# Stepwise changes to a minibinder against an aminoacyl-tRNA deacylase

The target was an aminoacyl-tRNA deacylase from Mammaliicoccus lentus.

Target sequence: MDVKEKQLQKFLKLRNIPAEHYIFDQSCHSVQEAAKTVNATPEDVVKNICMIGPSNELIIAIVSGNDRASTKRVGKILDIERPRLAKENEILEKSGFPMGGVPSFGFEATFLVDNKLIDKGYIYTGGGSEKSLVKIQIENLLELNQAYVSRIRK

Starting minibinder: MNIVERLLAEGAKLLVYLIIYDSGKTKFVVFYKDKDGKLRDATVEVTKEEAERLAEQVEEVRRR

Modelled complex:
Amino acid sequence: MDVKEKQLQKFLKLRNIPAEHYIFDQSCHSVQEAAKTVNATPEDVVKNICMIGPSNELIIAIVSGNDRASTKRVGKILDIERPRLAKENEILEKSGFPMGGVPSFGFEATFLVDNKLIDKGYIYTGGGSEKSLVKIQIENLLELNQAYVSRIRK
Amino acid sequence: MNIVERLLAEGAKLLVYLIIYDSGKTKFVVFYKDKDGKLRDATVEVTKEEAERLAEQVEEVRRR
């Protein structure tokens, strides 16, 4: 088990938040692969779109796997200049997770959850590595990451 | 008796669970306070279906 996967499990334990941690033998390279692997639809697998704000802050825009995040809308919601997409090395340095394993919680960032996701019971998010996912209730996710909830999808 | 029933019979207060699916194996982890109030955990290897039933049992107990 990867050190980053164990770190997420400890984070959930300390906050008494239940979840299911899926760890695979092979990496998932797309939303479609991840969804098939856990027998879910791509709509239920979220993407954690990493952005850099004007103060060099890490911003995580959480959208359904079928949607794209809007940097313009994120900027308006946060009342900041339009952020840019983060580079792979910035993601690792600021989140502590590799780009293919970034979760929706467990590190310092500004989180936003697309309002389309609020009506889902569960979602699947990154589990700390390219070969892991966490299944979690949306209400529990919001408690963990204190996200702004708004339309951030294009 | 399953692990949840055993812990309850021993006087534990169940706090939270995690289900870990690793390479075709399913582990159910439960975090609890024992009868003396000490924080503990237990892990059992079970089927996916049993892990789901154990999770439901923990959630039922937490609601009461």

All structures and binding effects described here came from computed predictions, and none was measured.

## Variant 1

The first change was binder Ile19 to Ala, in the first strand. Ile19 formed backbone hydrogen bonds with Ala19 and His21 in a target strand and rested against the target's Glu20.

This was predicted to destabilize the complex greatly, and the starting design remained the baseline. No reliable bound arrangement emerged. Alanine can make the same backbone bonds but favors strands less than isoleucine does, so the paired edge may have lost support.

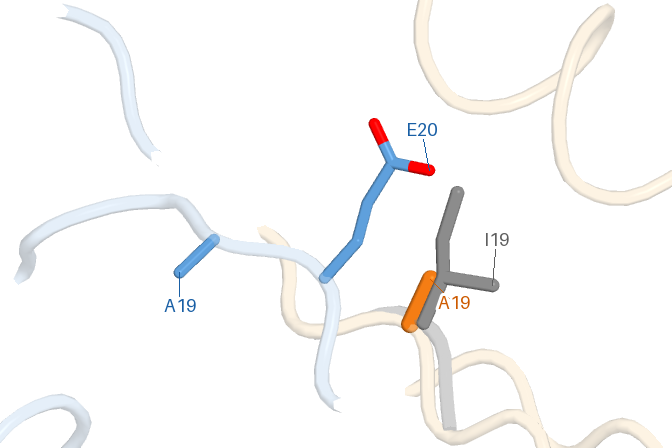
Ile19 to Ala near target Ala19 and Glu20, with the old side chain gray, the new one orange and target residues blue. These views use one predicted model apiece and draw its polar contacts as dashes; the text follows the consensus of the predictions, so the two can differ.

## Variant 2

Two first-strand changes came together, Val16 to Ile and Ile19 to Val. Val16 lay against the target loop of Asn16, Ile17 and Pro18, while Ile19 paired with the adjoining strand.

The prediction was a much less stable complex, with no dependable placement of the binder. Both changes preserved a branched, nonpolar side chain and differed from the original by one carbon. The fit may be tight at either site, but their effects could not be separated.

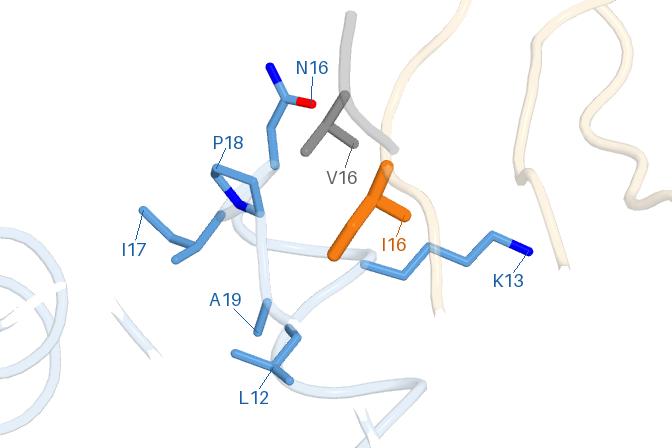
Val16 to Ile beside target Leu12, Lys13 and Asn16 through Ala19.

## Variant 3

This variant combined Leu18 to His, Ile20 to Val and Asp41 to Asn. In the first strand, Leu18 contacted the target's Gln9, Leu12 and Ala19, and Ile20 grazed its Met1, Gln9, His21 and Ile23. Third-strand Asp41 only brushed target Lys13.

Together they were predicted to destabilize the complex severely, and the binding geometry became uncertain. A polar histidine may suit the largely nonpolar site around Leu18 poorly, although the smaller valine or the lost charge could also have mattered.

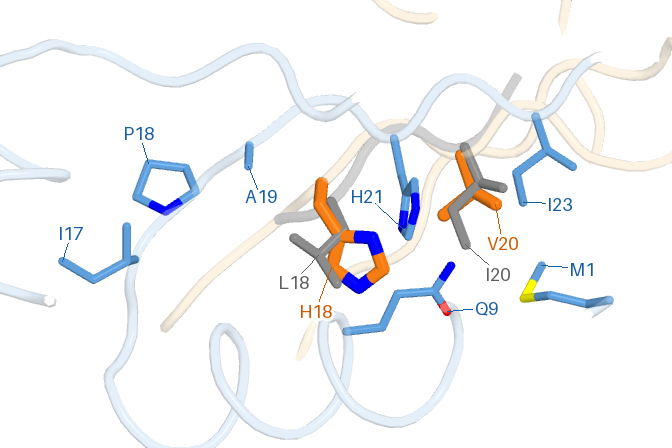
Leu18 to His and Ile20 to Val, overlaid on the earlier design's pose, near target Gln9, Ala19, His21 and Ile23.

## Variant 4

Binder Tyr21 was changed to Thr. This first-strand tyrosine hydrogen-bonded to target Glu20, leaned on Glu20 and Tyr22, and paired through its backbone with His21 and Ile23.

The change was predicted to destabilize the complex. Threonine kept the backbone bonds and the Tyr22 contact but lost both interactions with Glu20. It suits a strand well, yet was probably too short to replace the ring and its distant hydroxyl.

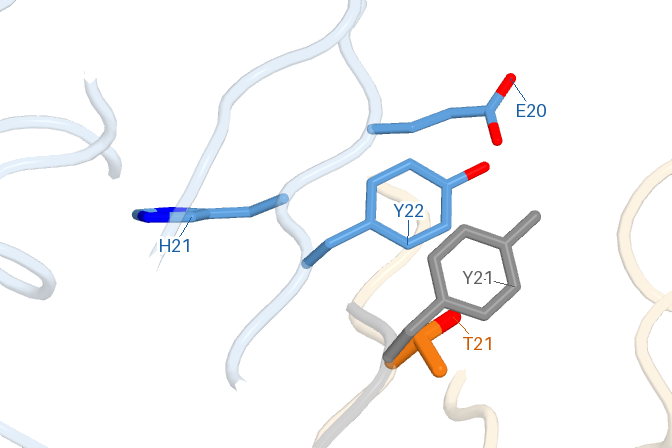
Tyr21 to Thr opposite target Glu20, His21 and Tyr22.

## Variant 5

Next came Tyr21 to Asp, again replacing the ring that spanned the target's Glu20 and Tyr22.

A large loss of complex stability was predicted, and the binder could not be placed with confidence. Aspartate is short, favors strands poorly and would bring a negative charge near Glu20, which may explain why it fared worse than threonine.

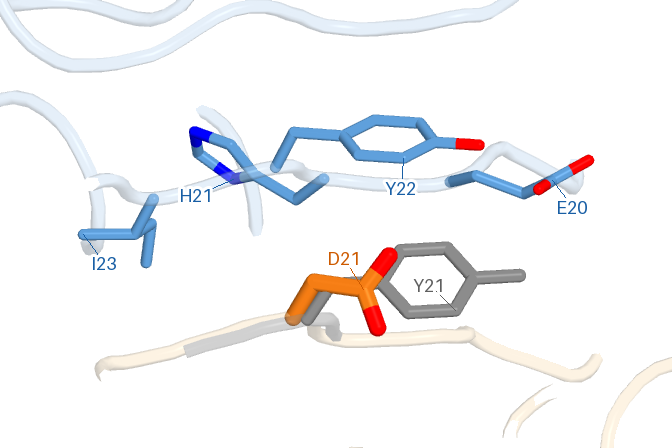
Tyr21 to Asp, overlaid on the earlier design's pose, with target Glu20 through Ile23.

## Variant 6

The single change was Leu18 to Tyr. The leucine sat between Gln9 and Leu12 of the target helix and Ala19 of the target strand.

Tyrosine was predicted to destabilize the complex sharply, leaving no trustworthy bound model. Taken with the histidine variant, this suggested that the space accommodates a compact aliphatic side chain better than a rigid ring bearing polar atoms.

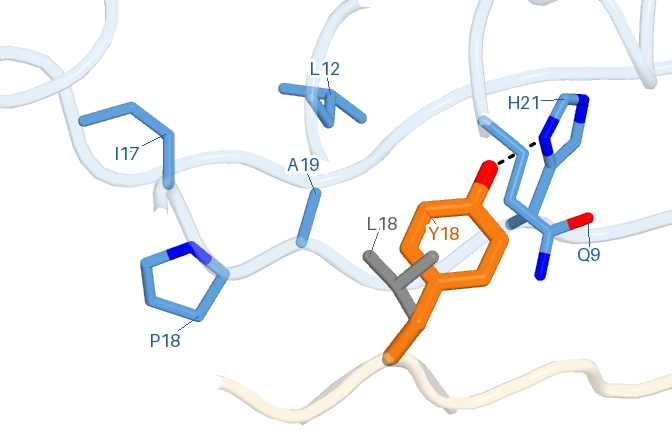
Leu18 to Tyr among target residues including Gln9, Leu12 and Ala19.

## Variant 7

Leu15 to Pro, Phe31 to Tyr and Lys38 to Asn were made together, one in each of the binder's first three strands. Leu15 skimmed target Asn16, Phe31 lay against target Lys13, and Lys38 had no lasting target contact.

The combination was predicted to stabilize the complex greatly and became the baseline. Tyr31 kept the Lys13 contact, while Pro15 and Asn38 made no persistent contacts. Binder Leu39 now also met Lys13 and Asp41 formed a salt bridge with it, though Leu18 lost touch with target Leu12. Closer engagement of the lysine may have helped, but no individual change could be credited.

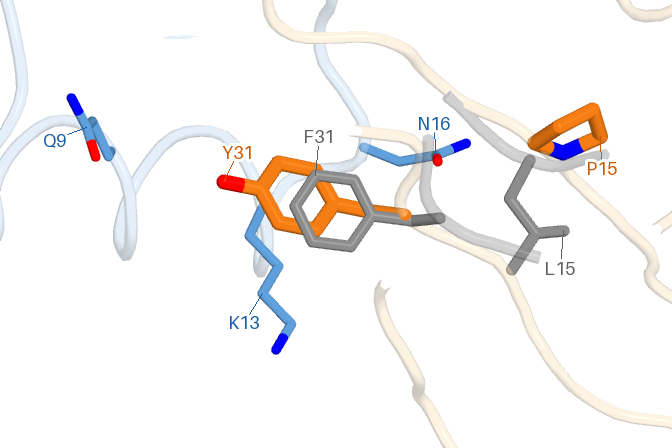
Phe31 to Tyr and Leu15 to Pro with target Gln9, Lys13 and Asn16.

## Variant 8

The third strand received Leu39 to Ala and Asp41 to Met. Both original residues engaged target Lys13, the leucine by close contact and the aspartate by a salt bridge.

This pair was predicted to leave the complex far less stable. No convincing bound structure was found. Removing nonpolar surface and a complementary charge at once may have left the lysine poorly accommodated.

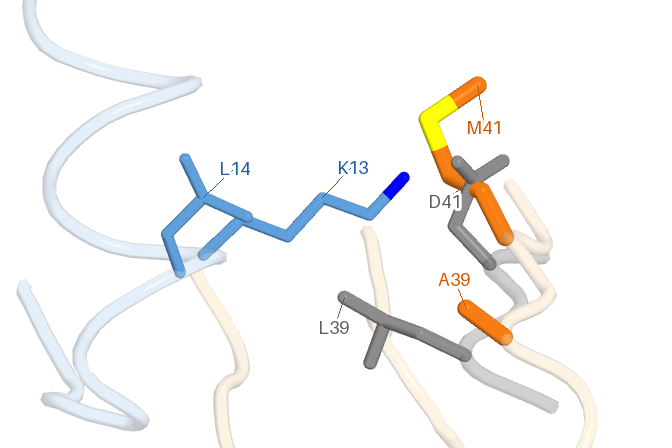
Leu39 to Ala and Asp41 to Met, overlaid on the earlier design's pose, near target Lys13 and Leu14.

## Variant 9

Tyr17 to Ala was paired with Ile19 to Pro in the first strand. Tyr17 covered target Pro18 and made a backbone hydrogen bond with target Ala19, while Ile19 bonded to the backbone of Ala19 and His21.

Strong destabilization of the complex was predicted, without a reliable docking arrangement. Proline has no backbone amide hydrogen to donate and probably interrupted the strand pairing. Loss of the ring over Pro18 may have added to the cost.

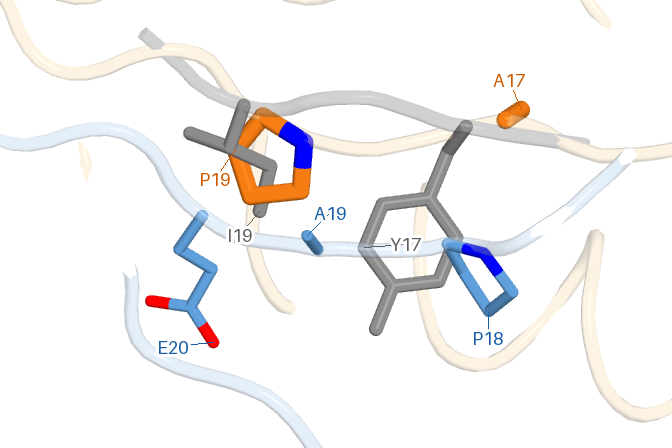
Ile19 to Pro and Tyr17 to Ala, overlaid on the earlier design's pose, with target Pro18, Ala19 and Glu20.

## Variant 10

Ile19 to Met altered the residue that paired with target Ala19 and His21 and touched Glu20.

The variant was predicted to destabilize the complex greatly. Methionine nevertheless retained all those interactions, so the contacts did not explain the result. Since the alanine, valine and proline variants also fared badly, isoleucine's particular combination of bulk and branching may have mattered.

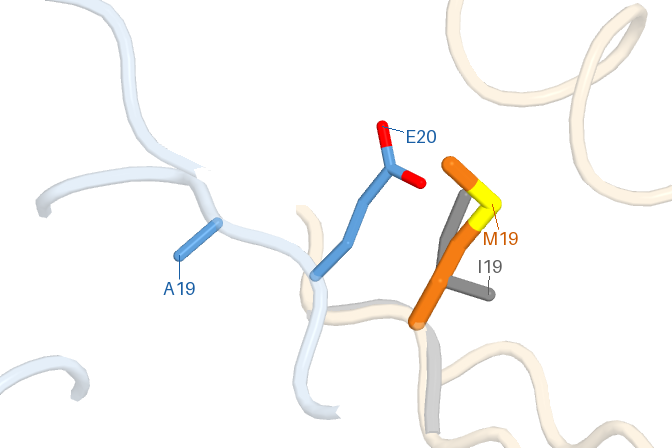
Ile19 to Met next to target Ala19 and Glu20.

## Variant 11

Leu39 to Trp and Asp41 to Tyr put aromatic rings in place of the two third-strand residues contacting target Lys13.

The complex was predicted to be heavily destabilized, and its arrangement was left unresolved. The rings may have crowded the target helix, and tyrosine could not supply the negative charge. Neither change was isolated here.

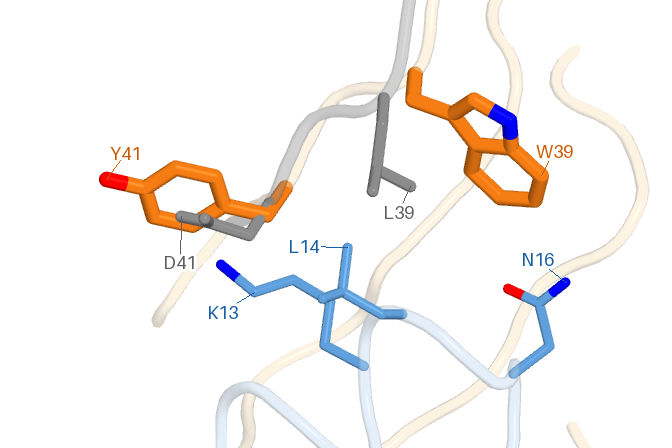
Leu39 to Trp and Asp41 to Tyr beside target Lys13, Leu14 and Asn16.

## Variant 12

Leu39 to Met changed only the nonpolar residue of that pair, which rested against target Lys13.

Predicted stability was essentially unchanged, and the baseline kept leucine. Met39 made no consistent target contact, suggesting that this contact alone contributed little. The earlier paired losses may instead have reflected the changes at Asp41 or the much greater size differences at position 39.

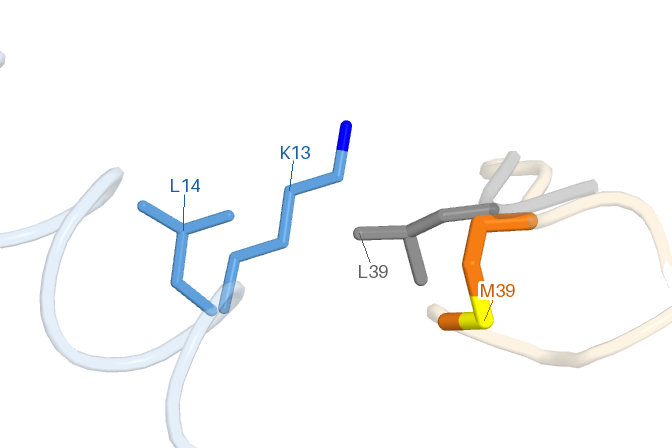
Leu39 to Met near target Lys13 and Leu14.

## Variant 13

Val16 to Arg and Ile20 to Leu were combined. Val16 fitted against target Asn16, Ile17 and Pro18, whereas Ile20 made only light contact around Gln9, His21 and Ile23.

The two changes were predicted to destabilize the complex. Arg16 hydrogen-bonded to the target's Asn16 backbone and touched Asn16 and Pro18, but not Ile17. Leu20 pressed against target Met1, His21 and Ile23. Binder Asp41 gained close contact with Lys13 as Leu39 lost it, and binder Arg62 lost its hydrogen bond to the Asn16 backbone. The new arginine may simply have displaced that bond while fitting the loop less well than valine.

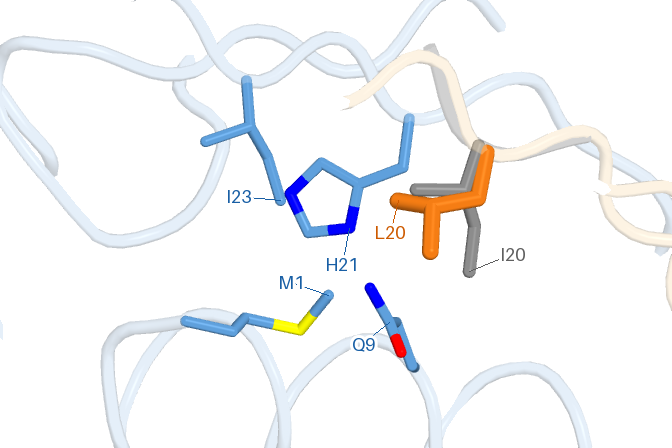
Ile20 to Leu with target Met1, Gln9, His21 and Ile23.

## Variant 14

At the end of the first strand, binder Asp22 was changed to Lys. The aspartate lay against target Ile23.

This was predicted to stabilize the complex, and Lys22 entered the baseline. It kept the Ile23 contact, binder Arg62 gained a hydrogen bond to target Asn16, and the salt bridge from Asp41 to Lys13 disappeared. Lysine's longer hydrocarbon stem may suit the isoleucine better than a short carboxylate does. The gain also suggested that the salt bridge was dispensable.

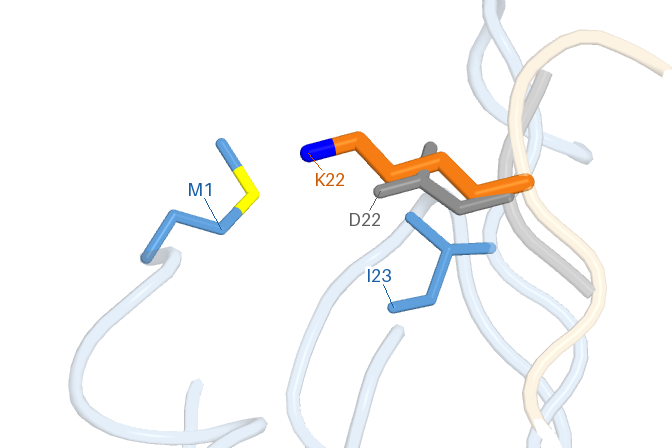
Asp22 to Lys near target Met1 and Ile23.

## Variant 15

Ile20 to Tyr enlarged a first-strand side chain that only grazed the target's Gln9, His21 and Ile23.

A steep drop in complex stability was predicted. Tyr20 reached target Met1 and Ile23, and binder Tyr17 regained a backbone hydrogen bond with Ala19. These gains did not account for the outcome, though the ring may have fitted awkwardly. As with Leu20, fuller contact here brought no overall benefit.

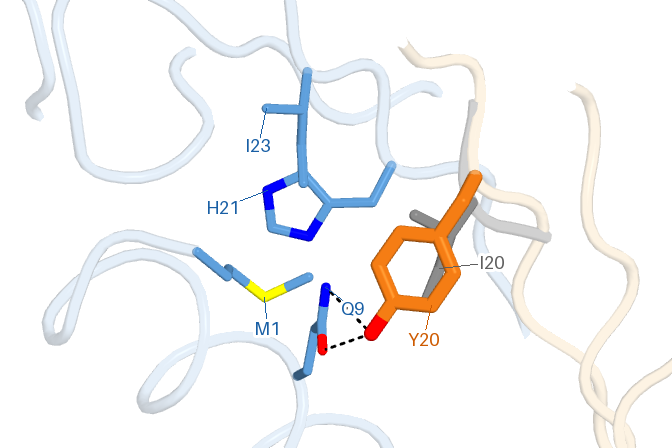
Ile20 to Tyr among target Met1, Gln9, His21 and Ile23.

## Variant 16

Pro15 to Leu restored the starting residue and was combined with Tyr17 to Trp. Pro15 brushed target Asn16, and Tyr17 lay over Pro18.

The pair was predicted to stabilize the complex and was carried into the baseline. Leu15 still only brushed Asn16, but Trp17 extended across target Pro18, Ala19 and Glu20. Binder Leu18 recovered its Leu12 contact and Ile20 settled against Gln9. Against that, Arg62 lost a hydrogen bond to Asn16, and Glu52 in the binder's second helix approached the like-charged target Glu20. The broader ring and the removal of a proline from the strand were both plausible contributors.

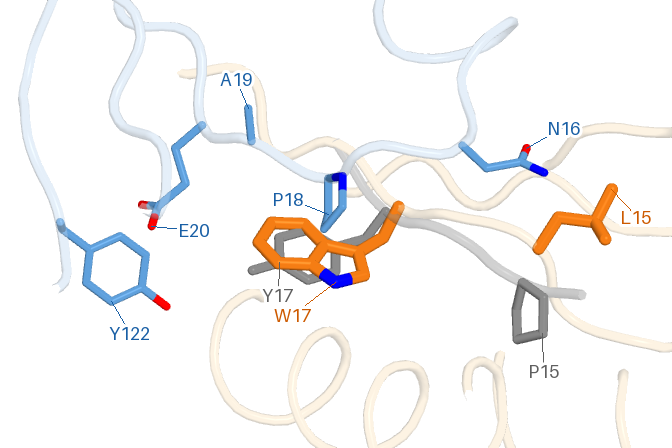
Tyr17 to Trp and Pro15 to Leu with target Asn16, Pro18, Ala19, Glu20 and Tyr122.

## Variant 17

Val16 to Ala was combined with Tyr21 to Pro. Val16 met the target loop from Asn16 to Pro18, while Tyr21 contacted Glu20 and Tyr22 and paired with His21 and Ile23.

These changes were predicted to destabilize the complex greatly, so the baseline stood. No credible bound arrangement remained. Proline would remove both the ring and a backbone hydrogen-bond donor, and alanine would probably cover less of the loop.

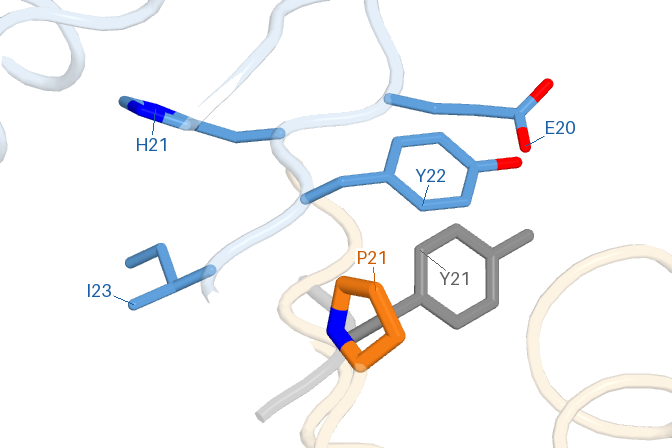
Tyr21 to Pro opposite target Glu20 through Ile23.

## The final design and what the target favors

Variant 16 was the best design, with a confidently modelled interface and a complex predicted to be far more stable than the starting one. It carried Tyr17 to Trp, Asp22 to Lys, Phe31 to Tyr and Lys38 to Asn.

Final minibinder: MNIVERLLAEGAKLLVWLIIYKSGKTKFVVYYKDKDGNLRDATVEVTKEEAERLAEQVEEVRRR

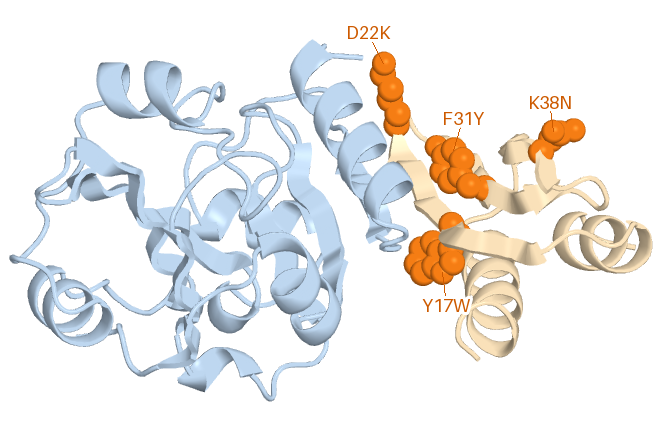
The final complex, with the target pale blue, the binder pale orange and side chains that differ from the start as orange spheres.

The predictions favored a binder strand that paired with target Ala19, His21 and Ile23 through the backbone of positions 19 and 21. Isoleucine was preferred at 19, and tyrosine at 21, where it reached Glu20 and Tyr22. Compact nonpolar residues suited the neighboring sites: Val16 against the target loop, Leu18 against Leu12 and Ala19, and Ile20 beside Gln9.

The best predicted design also placed a broad aromatic ring at 17 over target Pro18, lysine at 22 against Ile23, and Tyr31 against Lys13, with Arg62 bonding to the Asn16 backbone. Only the lysine's benefit was shown by a single change.

The predictions argued against proline in the paired segment, rings at 18 or 20, short or acidic residues at 21, and replacing Leu39 and Asp41 together. Even conservative changes in the first strand could carry a large predicted cost, and added contacts did not guarantee a gain.